Shaping a minibinder against the surface of RlpA

The surface covered by this binder combined a patch of aromatic side chains, a loop with exposed backbone and acidic residues, and a lysine-bearing helix leading into another loop. It belonged to RlpA, a probable endolytic peptidoglycan transglycosylase from Cyanobacteriota. All structures and binding effects here were computed, and only experiments could confirm them.

Target sequence: MNFNSWRSPLFLTLTSLLLFTPHLGNAQQSMEGLAAWYGPGFVGNRTANGEIFNPNELTAAHRSLPFNTQLRVTHITNGKSVIVRINDRLGDPTVIIDLSMGAAKVIGLSGKARVRLEILKQSP

Starting binder, 67 residues: DIFDIELMITVEHRGRKYYAYVFREAPDRFYVSIHYRDDDGGLVHKEAYVSSADRDVVRAAVLEAIQ

The predicted pose of the binder on its target:
Amino acid sequence: MNFNSWRSPLFLTLTSLLLFTPHLGNAQQSMEGLAAWYGPGFVGNRTANGEIFNPNELTAAHRSLPFNTQLRVTHITNGKSVIVRINDRLGDPTVIIDLSMGAAKVIGLSGKARVRLEILKQSP
Amino acid sequence: DIFDIELMITVEHRGRKYYAYVFREAPDRFYVSIHYRDDDGGLVHKEAYVSSADRDVVRAAVLEAIQ
């Protein structure tokens, strides 16, 4: 009976631990869906996080992302992107994000268009 | 192009404000983008198409799109 051949506890514990990094929360979420925009009628109104809406600021509404989350929003057809900060809430299930007019202008979004969202890490 | 708003109107209906932005897509076709907040304060979008940028035509399209 060879005690080394069936007693390799090193492979059972140590090697499996080296491959378990995907749950550490560094994954950027990438979502696709329709984007819309909103603007002039909401000027001076409060957003859901209590800020005064400024259509020229690069902000957006999302259904559930924490306020002040930063996203890269990429227009799928033209490839243009913009970084927005979440400060408002969506109630519309047909879109995944609602851009400020300023953000929509940056990516040439007219009407509704498909976008990809990438969650960026917040800087300190 | 969101820079070429043909008409912008506000429709009030049963105590709620609806903001409509009208864009010309063709000589006889206009896209109507309708924005409002639901009872929970969440942003909602509806859309409609009309053949005229007439205020009464757009208002009727808004009222149809929201109910």
């Amino acid at each position: 009976m060879n005690f080394n051949s069936w007693r390799s506890p090193l492979f059972l514990t140590l090697t499996s631990l080296l491959l378990f990094t995907p749950h550490l929360g560094n994954a950027q979420q990438s979502m696709e869906g329709l984007a819309a925009w909103y603007g002039p009628g909401f000027v001076g109104n409060r957003t859901a996080n209590g800020e005064i809406f400024n259509p020229n600021e690069l902000t957006a509404a999302h259904r559930s992302l924490p306020f002040n989350t930063q996203l890269r929003v990429t227009h799928i057809t033209n490839g243009k992107s913009v970084i927005v900060r979440i400060n408002d809430r969506l109630g519309d299930p047909t879109v995944i994000i609602d851009l400020s007019m300023g953000a929509a202008k940056v990516i040439g979004l007219s009407g509704k268009a498909r976008v990809r969202l990438e969650i960026l890490k917040q800087s300190p | 192009d969101i820079f070429d708003i043909e008409l912008m109107i506000t429709v009030e209906h049963r105590g709620r404000k609806y903001y409509a932005y009208v864009f010309r897509e063709a000589p006889d076709r206009f896209y109507v983008s309708i924005h409002y907040r639901d009872d929970d304060g969440g942003l909602v979008h509806k859309e409609a198409y009309v053949s005229s940028a007439d205020r009464d035509v757009v208002r009727a399209a808004v009222l149809e799109a929201i109910q």

At the start, binder residues 43 to 45 formed a strand that made backbone hydrogen bonds with target R89, G91 and D92. Binder M8, Y19, Y21, F23 and H35 covered the aromatic patch, target W37 to F42. Binder R37 formed a salt bridge with target D88, while binder I2 and F3 rested on target S110 and K105. Each mutant was made from the running best and compared with it.

Mutant 1. F3L with I5L was predicted to weaken binding. In the binder's N-terminal loop, F3 had lain against target K105 and I5 had only grazed target M101, and neither leucine found a steady contact. Losing the broad phenyl ring was the likelier cost, though the mutations were not separated. The starting design stayed.

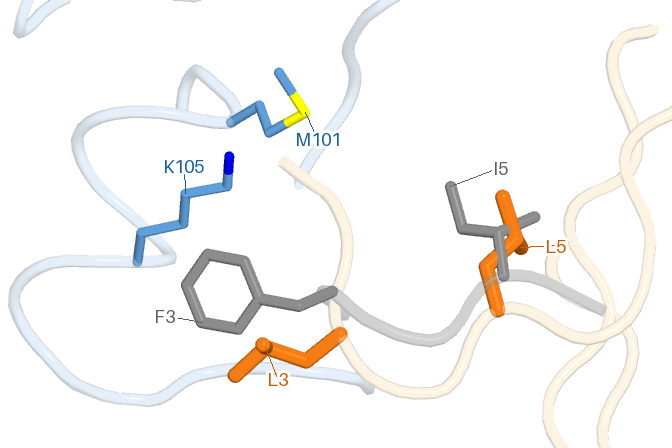
F3L and I5L beside target M101 and K105, with old side chains in gray, new ones in orange and target residues in blue. Here and below, any dashes link polar atoms that lie close in one sampled model; the text follows the consensus of the predictions, so the two can differ.

Mutant 2. The pair R37Y and L43Y ranked far worse and was dropped. Binder R37 had paired with target D88 and touched target F42, while binder L43 had nestled against target Y38 and F42 from the hydrogen-bonded strand. The mutant could not be placed reliably on the target, leaving no new contacts to interpret.

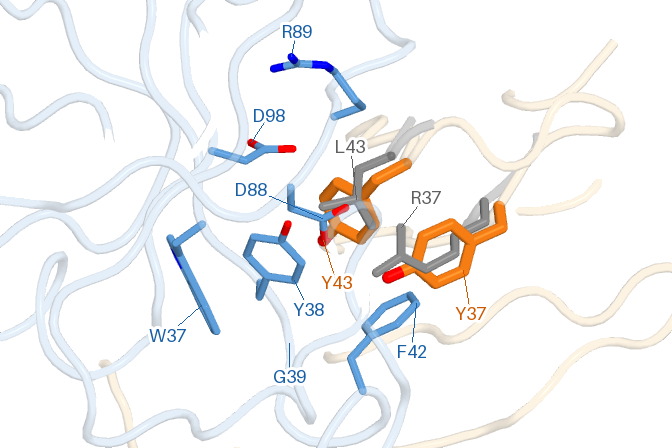
R37Y and L43Y with target W37, Y38, F42, D88, R89 and D98.

Mutant 3. F23R was predicted to strengthen binding greatly and became the running best. On the binder's second strand, phenylalanine had pressed on target W37, whereas arginine hydrogen-bonded to the backbone of target S110. Nearby, binder Y21 switched its hydrogen bond from target G41 to target W37, and binder H35 stopped packing on that tryptophan and bonded to target D98. The gain may have come from the arginine's bond or from letting these neighbours settle without a rigid ring nearby.

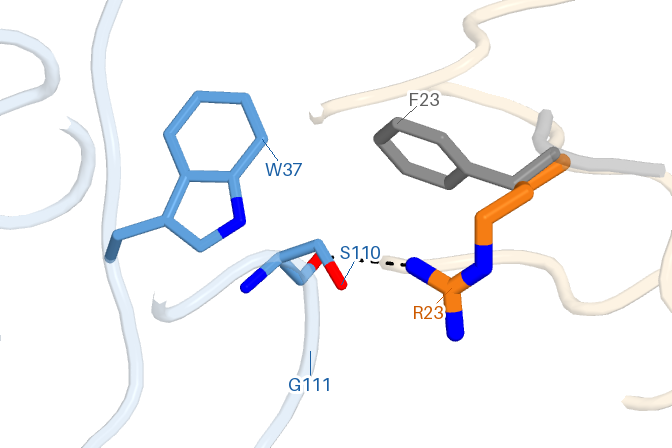
F23R beside target W37, S110 and G111.

Mutant 4. Combining R37Q with L43K was predicted to be harmful. The salt bridge to target D88 passed from binder position 37 to the new lysine, which kept the strand's backbone bonds, and the glutamine lay on target F42. Binder M8 and H35 lost their packing on target P40 and F42, respectively. Perhaps the relocated bridge could not repay the cost of holding a charge among aromatic rings. Neither mutation was kept.

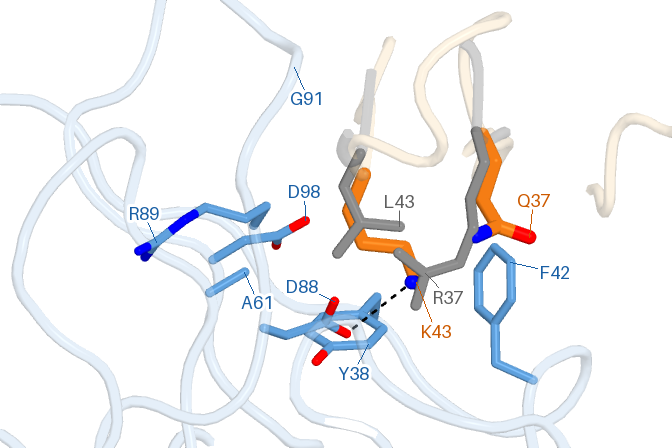
R37Q and L43K among target Y38, F42, D88, R89 and D98.

Mutant 5. On its own, L43Y was predicted to be strongly deleterious, and it was discarded. Leucine had fitted against target Y38 and F42, but tyrosine gave no dependable binding arrangement. This mutation was therefore enough to produce the kind of failure seen in mutant 2, possibly because the site could not accommodate a large ring tipped with a hydroxyl.

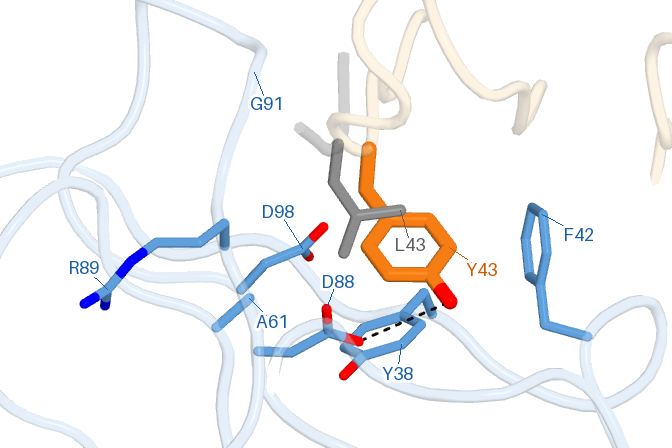
L43Y with target Y38, F42, A61, D88 and D98.

Mutant 6. I2M plus H45N was predicted to be neutral, leaving the running best unchanged. Methionine added target K105 and L109 to isoleucine's contacts with target G108 and S110. Asparagine retained the backbone bond to target D92 and added bonds to target W37 and K112. Binder H35, however, lost its bond to target D98, so gains and losses may have cancelled.

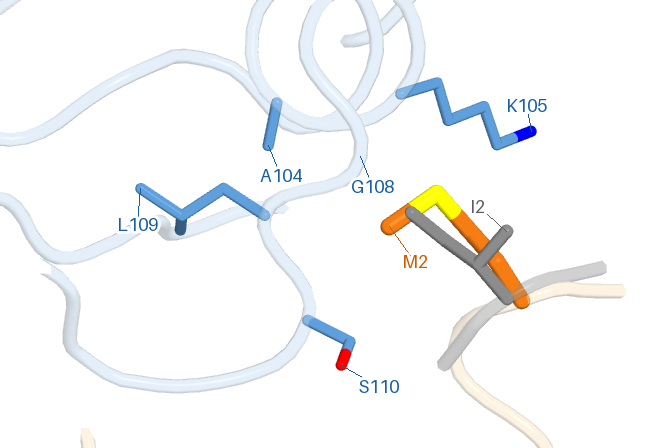
I2M beside target A104, K105, G108, L109 and S110.

Mutant 7. I2G ranked worse and was set aside. Isoleucine had covered target G108 and S110, while glycine merely brushed the serine, and binder F3 shifted from target M101 to L109. Glycine offers no side chain and loosens the backbone, either of which could have unsettled this end of the binder.

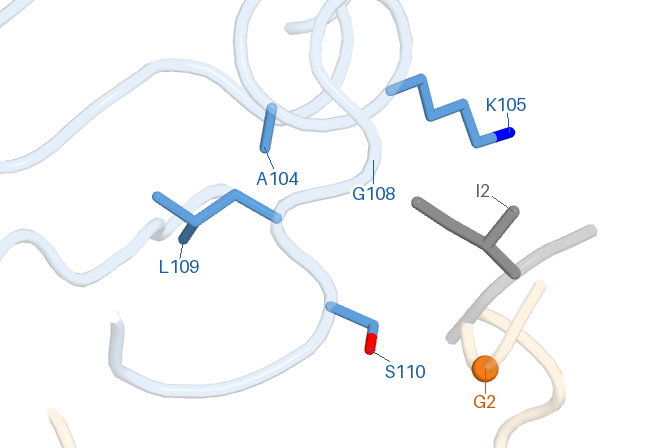
I2G near target A104, K105, G108, L109 and S110.

Mutant 8. H35Q together with V44N was predicted to be helpful, and both entered the running best. On the binder's third strand, glutamine exchanged histidine's bond to target D98 for bonds to the backbone of target W37 and G39, while binder H45 took up the bond to that aspartate. Asparagine sat on target G91 and D92 as valine had. An amide can both donate and accept hydrogen bonds, making the glutamine a plausible but unproven source of the gain.

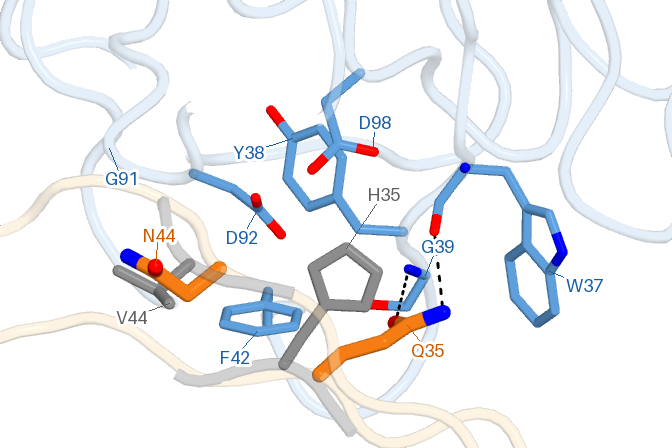
H35Q and V44N with target W37, G39, F42, G91, D92 and D98.

Mutant 9. The mutations M8L and R23M were together predicted to be harmless, but were not carried forward. Leucine only skimmed target P40, where binder M8 had packed. Methionine at position 23 traded the bond to target S110 for contact with target W37, and binder D1 gained a salt bridge to target K105. This hinted that removing phenylalanine had mattered more in mutant 3 than adding a charge.

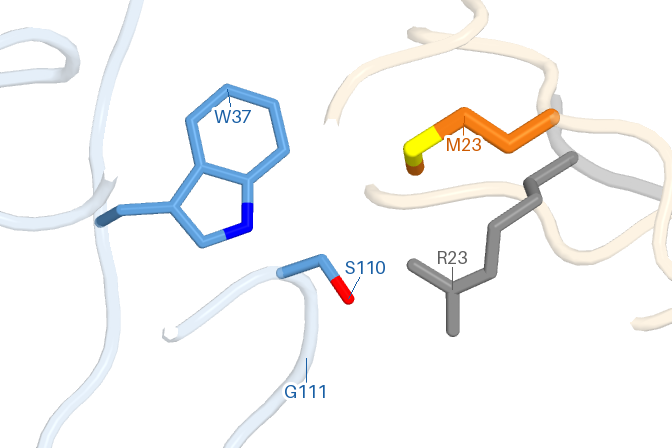
R23M beside target W37, S110 and G111.

Mutant 10. D1F with R23K was predicted to weaken binding and was rejected. Like the aspartate before it, the terminal phenylalanine made only glancing contact, and lysine still hydrogen-bonded to target S110. Binder I2 lost its hold on target K105 and G108, as did binder F3 on target A104. A disturbed N-terminal loop could explain the result, though either mutation might have been responsible.

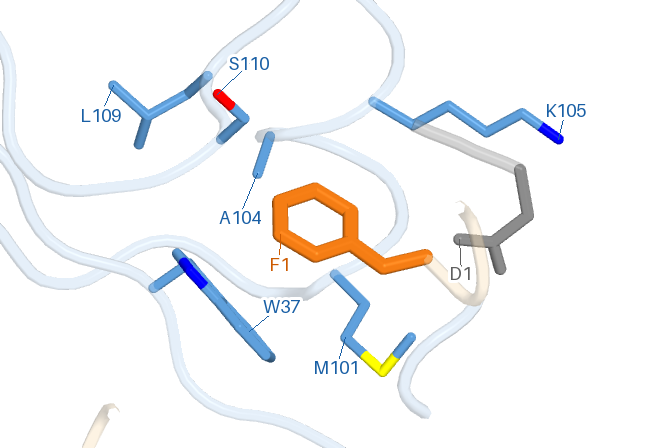
D1F near target M101, A104, K105 and S110, with the old binder laid onto the new pose.

Mutant 11. Pairing L43F with H45R ranked worse, so the running best stood. Phenylalanine preserved leucine's contacts. Arginine replaced histidine's packing with salt bridges to target D92 and D98 and a bond to the backbone of target W37, but came close to the positive charge of target K112. Binder R37 also left target F42. Crowding by the ring and charge repulsion were both possible causes.

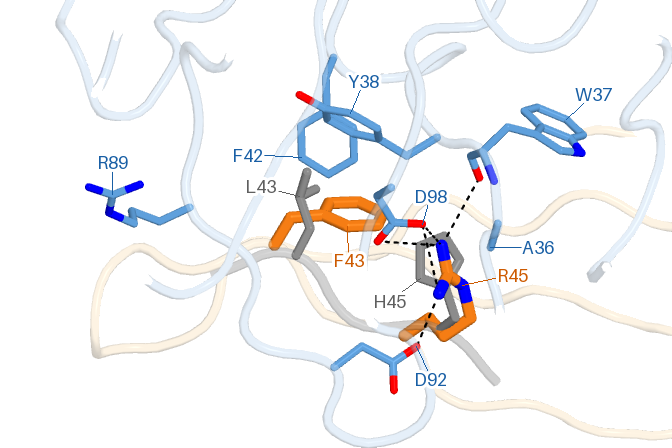
L43F and H45R among target W37, Y38, F42, D92 and D98.

Mutant 12. Y21L and Y31H were jointly predicted to be beneficial, giving a new running best. Leucine kept tyrosine's packing on target W37 and P40 without its bond to target G41, and binder R23 lost its bond to target S110. Position 31, on the binder's third strand, had no steady target contact before or after. The contacts did not explain this improvement.

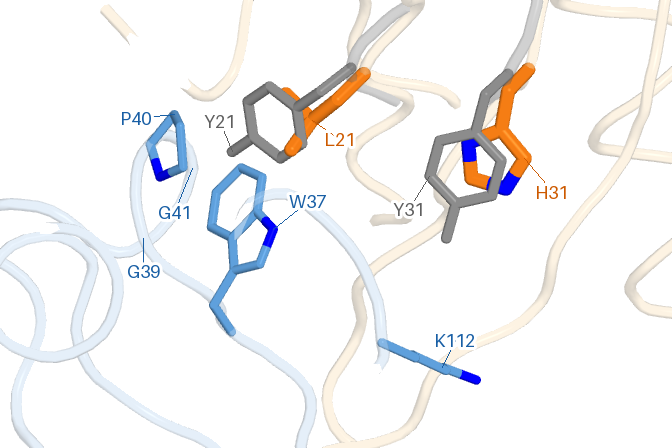
Y21L and Y31H with target W37, G39, P40, G41 and K112.

Mutant 13. Y36H ranked about the same and was not retained. Both side chains at this third-strand position had only a faint contact with target F42, which suggested that the position contributed little to the interface.

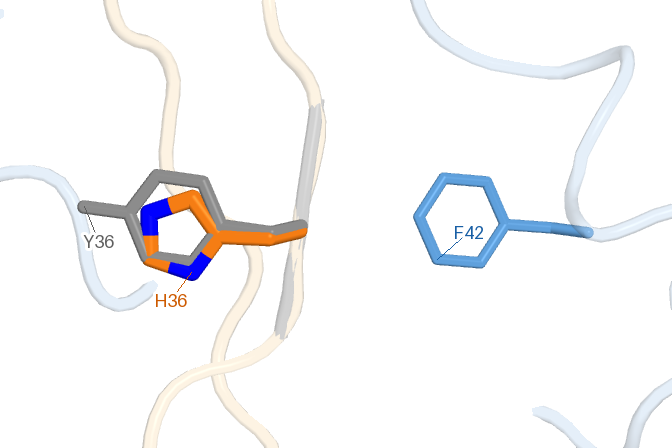
Y36H beside target F42.

Mutant 14. For L21I with H45R, the predicted effect was neutral, and neither was adopted. Isoleucine held target P40 but lost target W37. Arginine again formed salt bridges with target D92 and D98 in place of histidine's packing, this time without the close approach to target K112. That cast some suspicion on L43F in mutant 11, although the backgrounds differed.

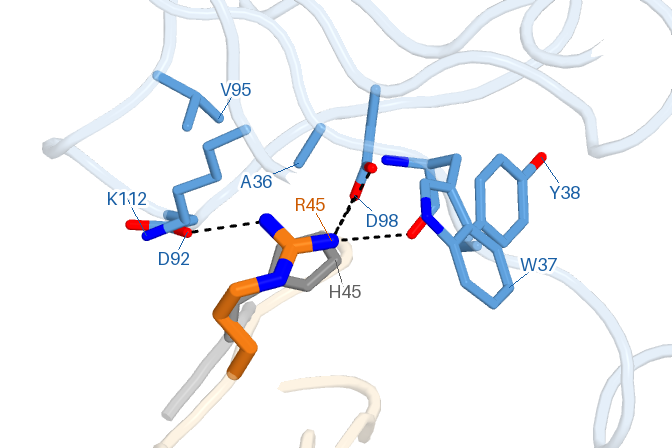
H45R among target A36, W37, D92, D98 and K112.

Mutant 15. L21Y alongside Q35D was predicted to be deleterious and went no further. Tyrosine recovered its bond to target G41 but did not pack on target W37. Aspartate lost glutamine's bonds to the backbone of target W37 and G39, along with its contact with target Y38. Shorter, charged and lacking a hydrogen-bond donor, it probably suited this site poorly, though the return to tyrosine may also have cost something.

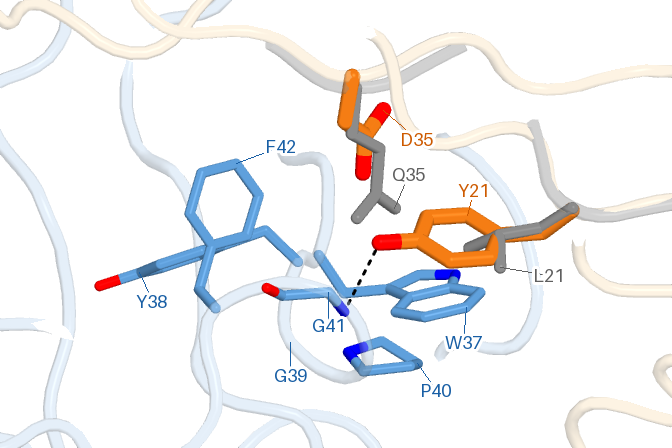
L21Y and Q35D along target W37 to F42.

Mutant 16. L21M plus L43P was predicted to weaken binding severely, and both were discarded. Methionine scarcely reached target W37 and P40, where leucine had packed. Proline still lay against target Y38 and F42, but its backbone bond to target R89 was gone, as was the one from binder H45 to target D92. Proline has no backbone NH, so it probably disrupted the strand pairing, with looser packing at position 21 perhaps adding to the damage.

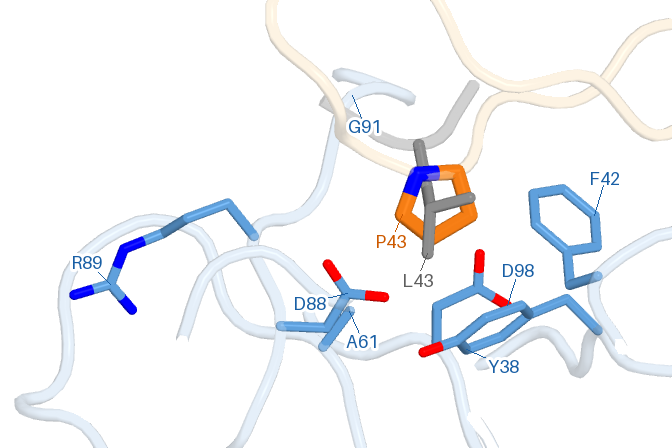
L43P with target Y38, F42, A61, R89, G91 and D98.

Mutant 17. D38H with E47A was predicted to be harmless and left the running best in place. Binder D38 had just grazed target G91, binder E47 had formed a salt bridge with target K112, and neither replacement made a lasting contact. The bridge apparently added little, as is common when water competes for surface charges.

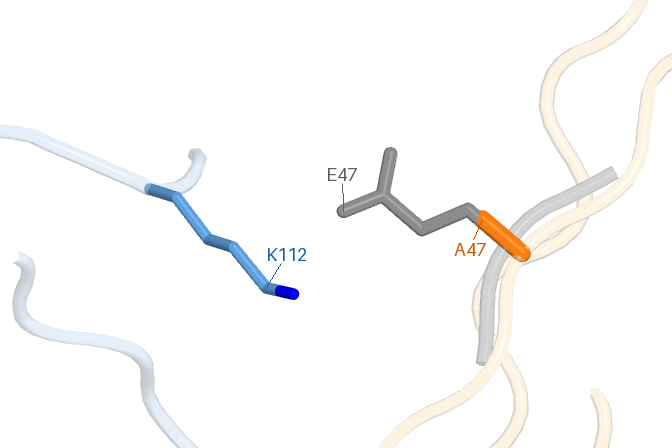
E47A beside target K112.

The best design overall was mutant 12, which carried Y21L, F23R, Y31H, H35Q and V44N. It ranked far better than the start, and its interface was predicted with confidence.

Final binder: DIFDIELMITVEHRGRKYYALVRREAPDRFHVSIQYRDDDGGLNHKEAYVSSADRDVVRAAVLEAIQ

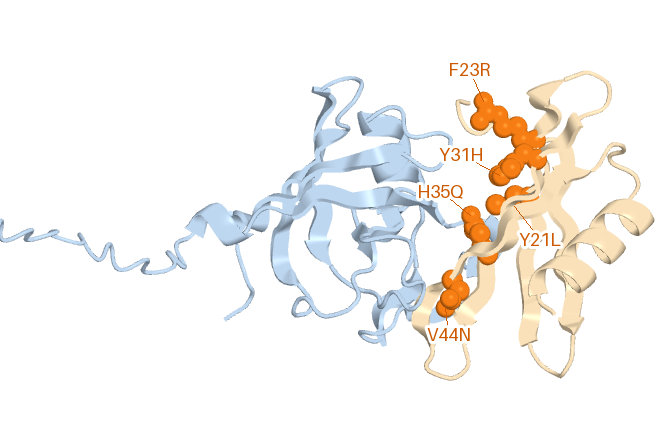
The whole final complex, with the target in pale blue, the binder in pale orange and side chains that differ from the start as orange spheres.

Against this target, the predictions favored a binder strand at positions 43 to 45 whose backbone paired with target R89, G91 and D92, with leucine at position 43 fitted against target Y38 and F42. They also favored glutamine at binder position 35, bonding to the backbone of target W37 and G39, and a branched aliphatic residue at position 21 over target P40, although each arrived with a partner mutation. Arginine at binder position 23 was much preferred to phenylalanine, and methionine appeared acceptable. Sizeable hydrophobic side chains at binder positions 2 and 3 suited the surface around target K105 and S110, while binder positions 36, 38, 45 and 47 seemed more forgiving.

The clearest things to avoid were tyrosine at binder position 43 and glycine at position 2. Paired mutations also argued against proline, lysine or phenylalanine at position 43 and aspartate at position 35. Overall, the predictions favored intact backbone pairing and well-fitted side chains over extra salt bridges.